Mutations in a nanobody against a CPCC domain protein

The target was a cysteine-rich CPCC domain-containing protein from Campylobacterales, possibly just one domain of it.

Target sequence: MSLALCFNCGNVKFGALCECDKCGIASTGDMDLDILFSDWHFSEDVLSKFGNVIVQIQQNTNDKNLAFWTFLKFISNEYPKILSIDVDERLVNEVEQILAELQIERFEIA

Starting nanobody, numbered sequentially along the chain: QVQLQESGGGLVQPGGSLRLSCAASGSISGILATGWYRQVPGKERELVATIFRSGILFFADSARGRFTISRGNAKNTVYLQMNNLKPEDTAVYYCWSILRGDDDERTWGQGTQVTVSS

The two are predicted to dock like this:
């Protein structure tokens, strides 16, 4: 059983494809992202820090989809070798505005 | 069930290149990701690279820029191309796959030795 990031609530859950024990949500709908953000690729400490970023973003918006894409854009900006994504042009301005407001600092992941 | 067979290991001089192969057989349609770990004698296994079904790639810092990972035309084989090899790359390289279903269900190959001698 792996440890993995819950993109819905930021919890470090048991099993990348399993329901989160805190919020009950199982998957983002993208299994590659679910597996990538697991203890196969990152330490539990790093997963927890990623979860804290999700929580910070969710304090700025109640829109779960916007929060999810904002998190992915944060990763793409600060760790482009992990993930490089283009945010839907309908969301990009809001995503960038949230990130500019929060100014979330990069942290060590190696 | 899925079985993995590595090949392509060997002895190479520093700065040289090797291409490792991981051939999968059995119920391969359930494979979600395939990757490479390596183990230096006396140390824990460390991740080298992962290729996902979608084509997303992940590399450990020690591999980034020098190694590439790709899937063969037949889709049952994954390659690790290792360039600019260094003595610290000396290890047994293991192929692994994550299977659909239980995400702790993982299969490992038997390993292939890579030796980089100065």
């Amino acid at each position: 059983m792996s440890l993995a990031l819950c993109f819905n609530c930021g919890n470090v859950k048991f099993g990348a494809l399993c329901e989160c024990d805190k919020c009950g949500i199982a998957s983002t709908g993208d299994m590659d992202l679910d597996i990538l953000f697991s203890d196969w690729h990152f330490s539990e400490d790093v997963l927890s820090k990623f979860g804290n970023v999700i929580v910070q973003i969710q304090q700025n918006t109640n829109d779960k989809n916007l929060a999810f894409w904002t998190f992915l854009k944060f990763i793409s900006n600060e760790y482009p070798k992990i993930l490089s994504i283009d945010v839907d042009e309908r969301l990009v301005n809001e995503v960038e505005q949230i990130l500019a407001e929060l100014q979330i600092e990069r942290f060590e992941i190696a | 069930q899925v079985q993995l067979q590595e090949s392509g290991g060997g002895l190479v001089q520093p700065g040289g290149s090797l291409r490792l192969s991981c051939a999968a057989s059995g119920s391969i349609s359930g494979i979600l990701a395939t990757g490479w770990y390596r183990q230096v004698p006396g140390k824990e296994r460390e991740l080298v690279a992962t290729i996902f079904r979608s084509g997303i790639l992940f590399f450990a810092d020690s591999a980034r820029g020098r190694f590439t990972i790709s899937r063969g035309n037949a889709k049952n084989t994954v390659y690790l191309q290792m360039n600019n090899l260094k003595p610290e790359d000396t290890a047994v390289y293991y192929c692994w796959s994550i299977l659909r279903g239980d995400d702790d269900e993982r299969t490992w190959g038997q390993g292939t030795q890579v030796t980089v001698s100065s």

All structures and binding outcomes here were predicted, not measured.

The first variant, R106S in CDR3, was expected to enhance affinity over the starting nanobody. Arg106 had rested against the target's Trp40, and the much smaller serine did the same. The contacts do not explain the gain, though a long, positively charged side chain was evidently not needed here. This variant became the reference, the best design so far and the basis for the next mutation.

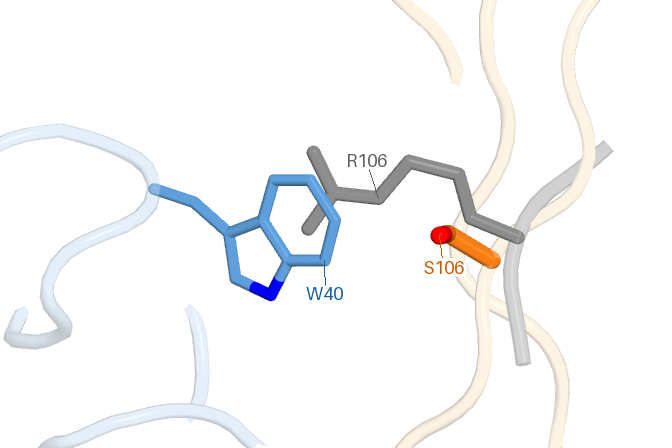
R106S beside the target's Trp40, with the old side chain in gray, the new one in orange and target residues in blue. Throughout, dashed lines are the polar contacts of just the one model drawn; only those that persist from model to model count as bonds in the text.

F58L, in CDR2, was expected to reduce affinity sharply. Phe58 had packed against the target's Leu36, His41 and Phe42, and with leucine there the complex could not be modelled reliably. Leucine is also hydrophobic, but it lacks the reach and flat face of a phenyl ring, which this partly aromatic patch seemed to require. Phe58 stayed.

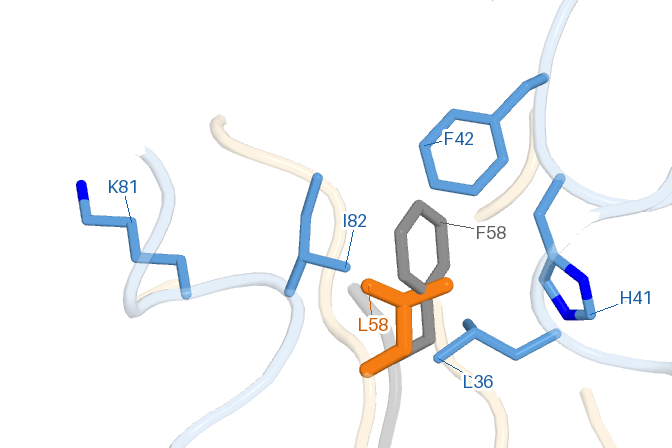
F58L with the target's Leu36, His41, Phe42, Lys81 and Ile82.

The same substitution elsewhere in CDR2, F52L, was expected to enhance affinity. Phe52 had touched the target's Asp32, Ile35, Leu36 and His41, whereas leucine met only Asp32 and Leu36. The nanobody's Arg64 also no longer brought its positive charge close to that of the target's Lys81. A compact side chain may have fitted better against the target's helix, and less repulsion may have helped. Leu52 joined the reference.

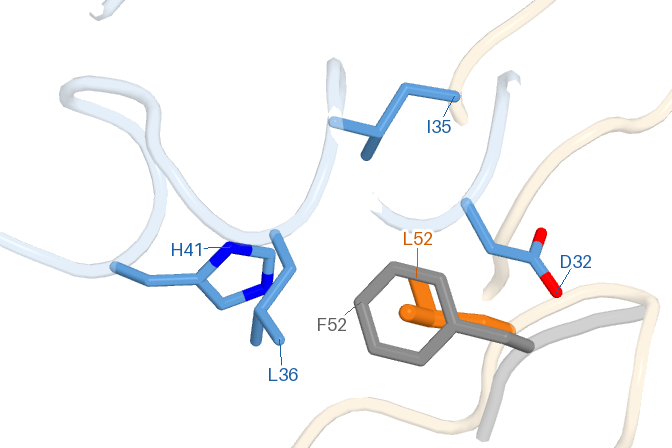
F52L with the target's Asp32, Ile35, Leu36 and His41.

Together, F58Y and the CDR3 mutation D102E were expected to reduce affinity. Tyrosine kept the contacts of Phe58 with the target's Leu36, His41 and Phe42, while Glu102 lost the faint contact that aspartate had made with the target's Cys18. The added hydroxyl may have been awkward in a largely nonpolar patch, but the two effects could not be separated. Neither mutation was kept.

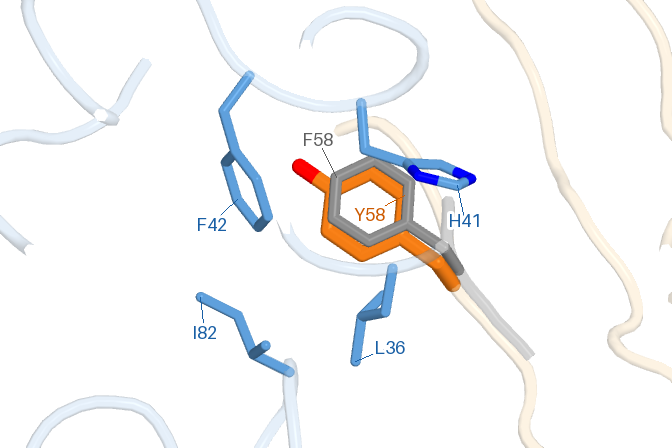
F58Y with the target's Leu36, His41, Phe42 and Ile82.

Pairing I56L with F58V in CDR2 was expected to reduce affinity greatly. Position 56 remained peripheral, grazing the target's Leu36 instead of its Asp32 and Leu83. Val58 reached the target's His41 but neither Leu36 nor Phe42. Loss of the ring was the likelier cause, and the reference stood.

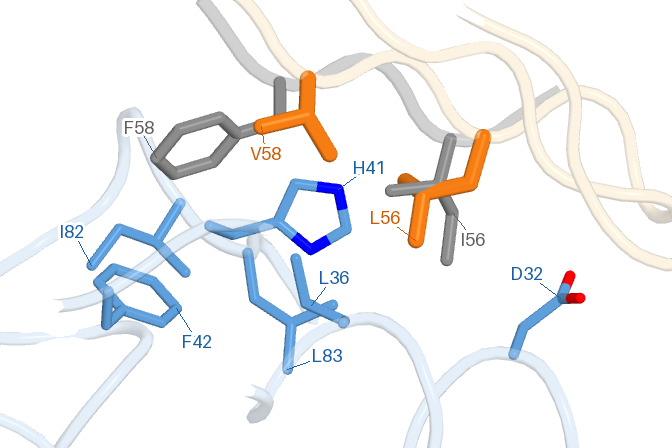
F58V and I56L with the target's Asp32, Leu36, His41, Phe42, Ile82 and Leu83.

G30R in CDR1, combined with S106E, was expected to enhance affinity. Neither glycine nor arginine at position 30 made a lasting contact. Ser106 had none in the current reference either, and glutamate only brushed the target's Trp40. Elsewhere, the nanobody's Asp104 gained a hydrogen bond to the backbone of the target's Ser2, while its Tyr37 lost one to the backbone of Trp40. The benefit may have been indirect, through the placement of CDR3. Both mutations were carried forward.

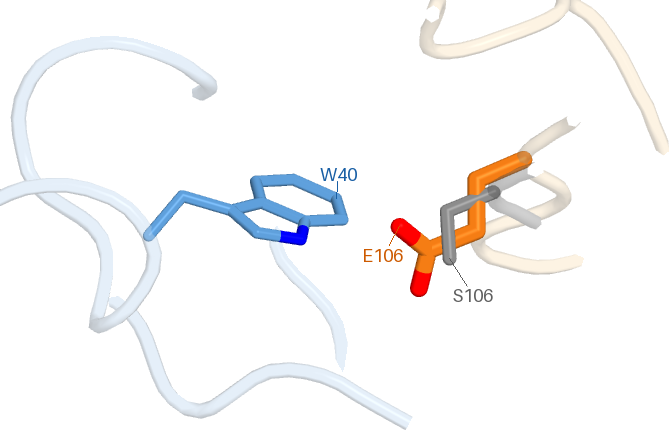
S106E beside the target's Trp40.

A variant with A33L in CDR1 and F58I was expected to reduce affinity severely. Ala33 had made only glancing contact with the target's Ile35, and Phe58 had covered its usual patch. The variant gave no trustworthy binding arrangement and was dropped. Isoleucine probably replaced the ring as poorly as leucine had, although added bulk at position 33 could have contributed.

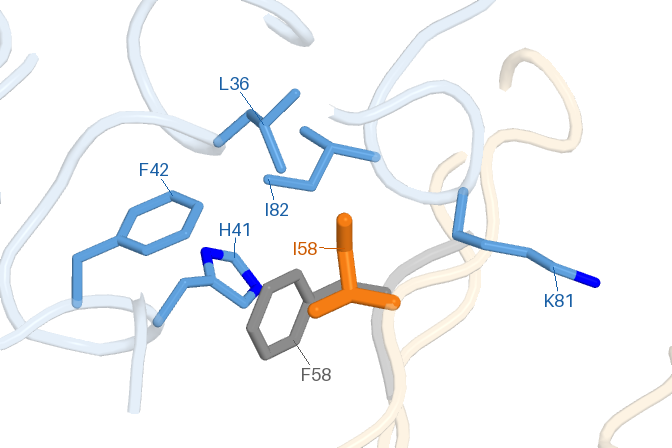
F58I with the target's Leu36, His41, Phe42, Lys81 and Ile82.

On its own, L52R was expected to reduce affinity by a wide margin. In the reference, Leu52 now lay against the target's Ile35 as well as Asp32 and Leu36. With arginine, the nanobody could not be placed with confidence. A salt bridge to Asp32 might look attractive, but a long, charged side chain probably sat badly against the two hydrophobic residues. Leucine was retained.

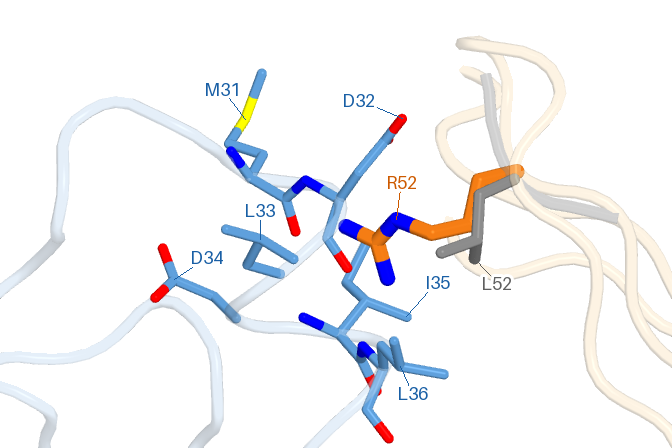
L52R, laid onto the earlier design's pose, with the target's Met31, Asp32, Leu33, Asp34, Ile35 and Leu36.

For I56E with F58W, the expectation was reduced affinity. Ile56 had lightly touched the target's Asp32, Leu36 and Leu83, and glutamate instead skimmed Ile82, Leu83 and Ser84. Trp58 held the target's Leu36 and His41 but missed Phe42, and the nanobody's Leu47 switched from the target's His41 to Trp40. The larger ring may have shifted the packing, though the new charge could also have mattered. Both mutations were discarded.

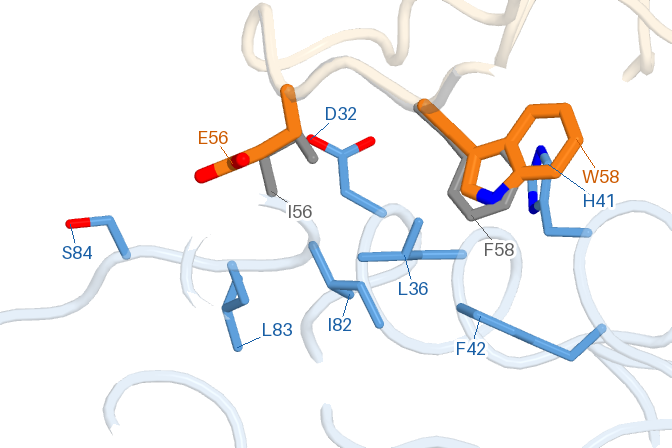
F58W and I56E with the target's Asp32, Leu36, His41, Phe42, Ile82, Leu83 and Ser84.

L32F in CDR1, together with F58Y, was expected to reduce affinity markedly. The nanobody's Leu32 had nestled against the target's Met31 and Ile35, but the variant yielded no dependable complex and was set aside. Tyr58 had earlier been compatible with a defined interface, so crowding by Phe32 is a plausible inference, though that mutation was never tested alone.

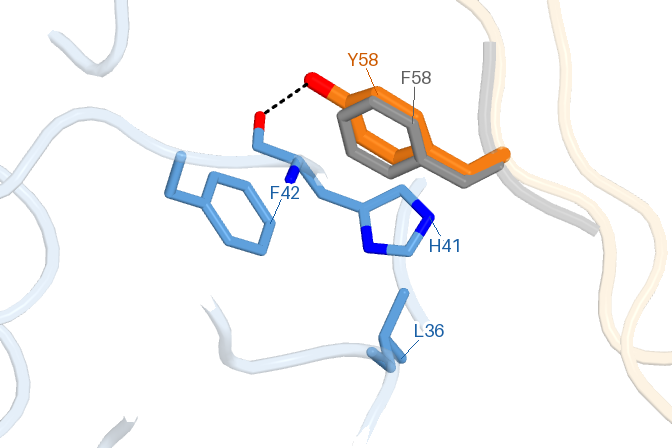
F58Y with the target's Leu36, His41 and Phe42.

The single mutation L52Y was expected to reduce affinity steeply. Where leucine had fitted against the target's Asp32, Ile35 and Leu36, tyrosine left the binding mode uncertain. Phenylalanine had been accommodated here in earlier designs, so the extra length and polarity of the hydroxyl were probably to blame. The reference kept Leu52.

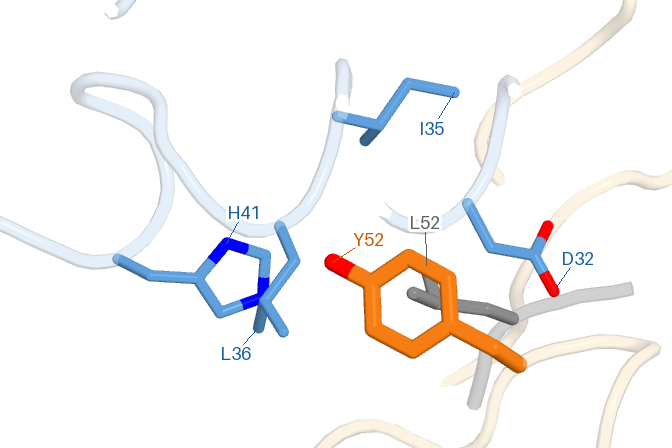
L52Y with the target's Asp32, Ile35, Leu36 and His41.

Combining the CDR2 mutations T50S and F58L was expected to reduce affinity substantially. Ser50 preserved threonine's hydrogen bond to the target's His41 but, without the methyl group, stopped packing against it. Leu58 touched only His41. The nanobody's Leu52 also lost the target's Ile35, and its Ser54 lost a backbone hydrogen bond to the target's Asp32. New contacts, from the nanobody's Tyr37 to the target's Trp40 backbone and from its Asp61 to the target's Ala110, did not compensate. F58L had already been costly alone, so the effect of Ser50 remained unclear. Neither was adopted.

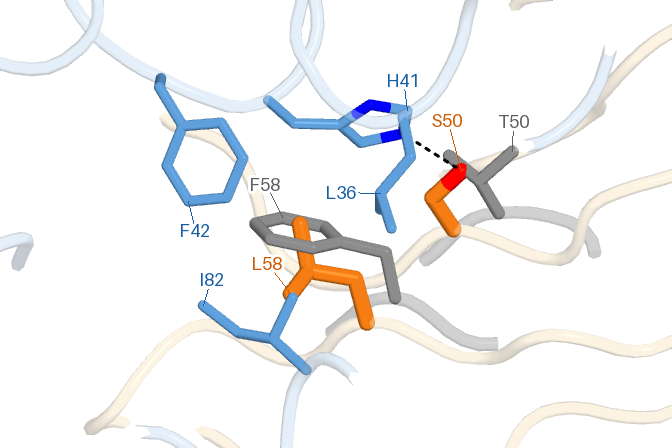
F58L and T50S with the target's Leu36, His41, Phe42 and Ile82.

The reversion L52F, made alongside F58Y, was expected to reduce affinity. Phe52 added the target's His41 to leucine's contacts, Tyr58 matched those of phenylalanine, and the nanobody's Tyr37 regained its hydrogen bond to the target's Trp40 backbone. These contacts do not account for the decline, but it agreed with the earlier preference for Leu52 and showed that more contact need not mean a better fit. The reference was unchanged.

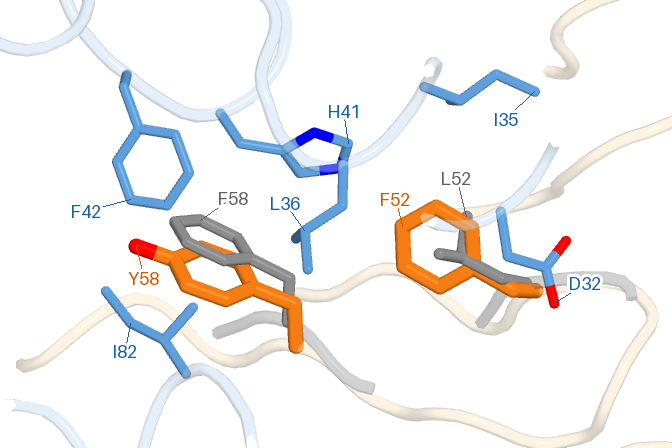
L52F and F58Y with the target's Asp32, Ile35, Leu36, His41, Phe42 and Ile82.

L57T in CDR2 and D104E in CDR3 were jointly expected to enhance affinity. Threonine, like leucine, only grazed the target's Ile82. Glu104 kept aspartate's hydrogen bonds to the backbone of the target's Ser2 and Ala16 and to the Ser2 side chain. It still packed against the target's Trp40, but now against Ser2 rather than Gly15. The extra methylene may have let the carboxylate reach its partners more comfortably, although a contribution from Thr57 could not be excluded. Both entered the reference.

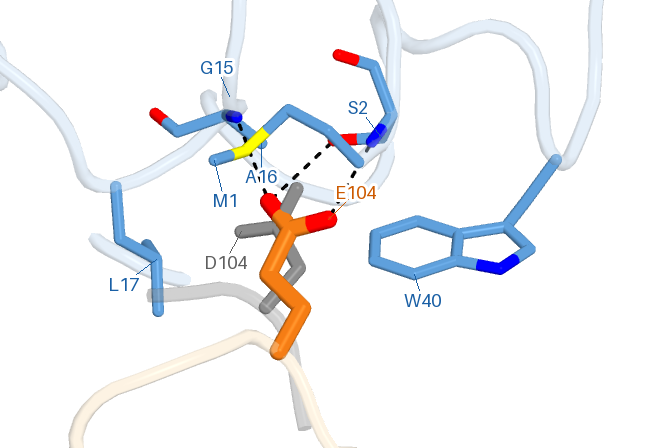
D104E with the target's Met1, Ser2, Gly15, Ala16, Leu17 and Trp40.

Two CDR3 mutations, W96R and R100L, were expected to reduce affinity. Arginine replaced tryptophan against the target's Trp40, and position 100 kept its marginal contact with the target's Met31. The nanobody's Glu104, however, no longer packed against the target's Ser2 or Trp40. The rigid indole may have helped organize this region, but neither mutation was isolated. The variant was not retained.

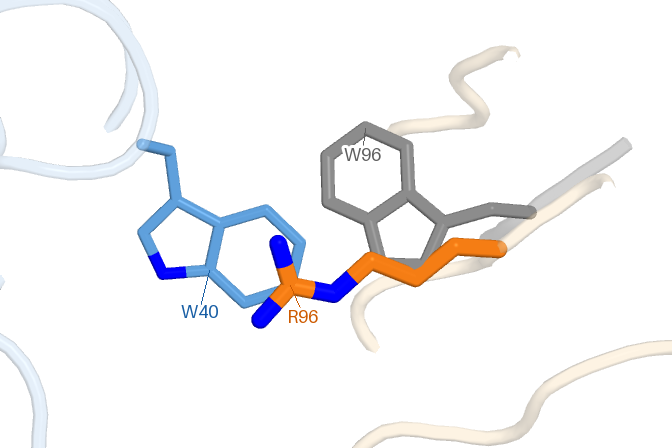
W96R beside the target's Trp40.

Also in CDR3, I98P was expected to reduce affinity. Both isoleucine and proline lay against the target's Trp40, so the contact alone gave no explanation. Proline restricts the backbone and removes an amide hydrogen, which may have disturbed the loop. Ile98 remained.

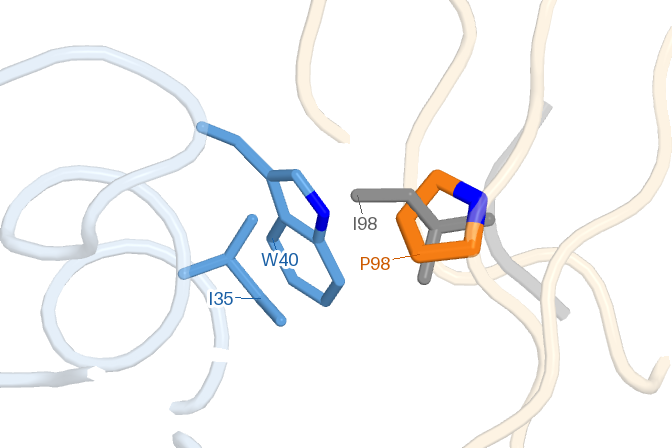
I98P with the target's Ile35 and Trp40.

F58S with E104I was expected to reduce affinity drastically, and no credible complex emerged. Serine could hardly cover the target's Leu36, His41 and Phe42 as the ring had, and the isoleucine side chain could not reproduce glutamate's hydrogen bonds to the target's Ser2 and Ala16. Either loss might have been enough, and neither mutation was kept.

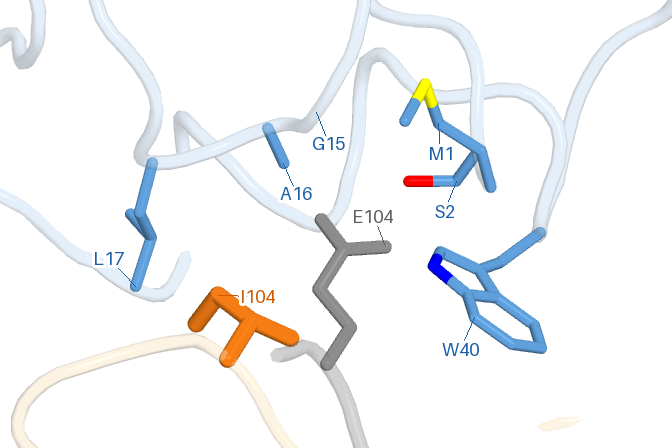
E104I with the target's Met1, Ser2, Gly15, Ala16, Leu17 and Trp40.

The best design overall was the reference established by L57T and D104E. It differed from the start by G30R, F52L, L57T, D104E and R106E, had a confidently modelled interface, and was expected to bind far more strongly.

Final sequence: QVQLQESGGGLVQPGGSLRLSCAASGSISRILATGWYRQVPGKERELVATILRSGITFFADSARGRFTISRGNAKNTVYLQMNNLKPEDTAVYYCWSILRGDDEEETWGQGTQVTVSS

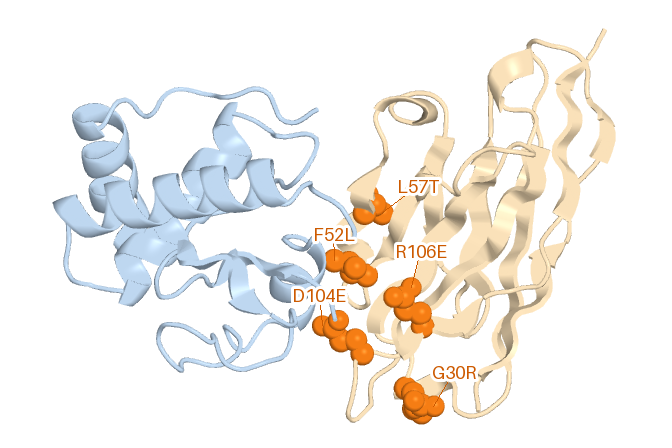
The whole final complex, with the target in pale blue, the nanobody in pale orange and side chains that differ from the start as orange spheres.

The predictions favored a binder with phenylalanine at position 58, covering the target's Leu36, His41 and Phe42. Every variant that replaced it fared worse, most of all those with an aliphatic or small residue, although only leucine was tested alone. At position 52 they favored a compact hydrophobic side chain against the target's Asp32, Ile35 and Leu36, with leucine ahead of phenylalanine. Around these positions, the binder's Leu32 met the target's Met31 and Ile35, its Leu47 and Thr50 met the target's His41, and its Arg53 and Ser54 formed hydrogen bonds with the target's Asp32.

In CDR3, the favored design placed Trp96 and Ile98 against the target's Trp40, with a carboxylate at position 104 accepting hydrogen bonds from the target's Ser2 and Ala16. Serine was preferred to arginine at position 106, and glutamate there came with a further predicted gain as part of a pair. The predictions argued most clearly against losing the ring at position 58, placing arginine or tyrosine at position 52, and introducing proline at position 98.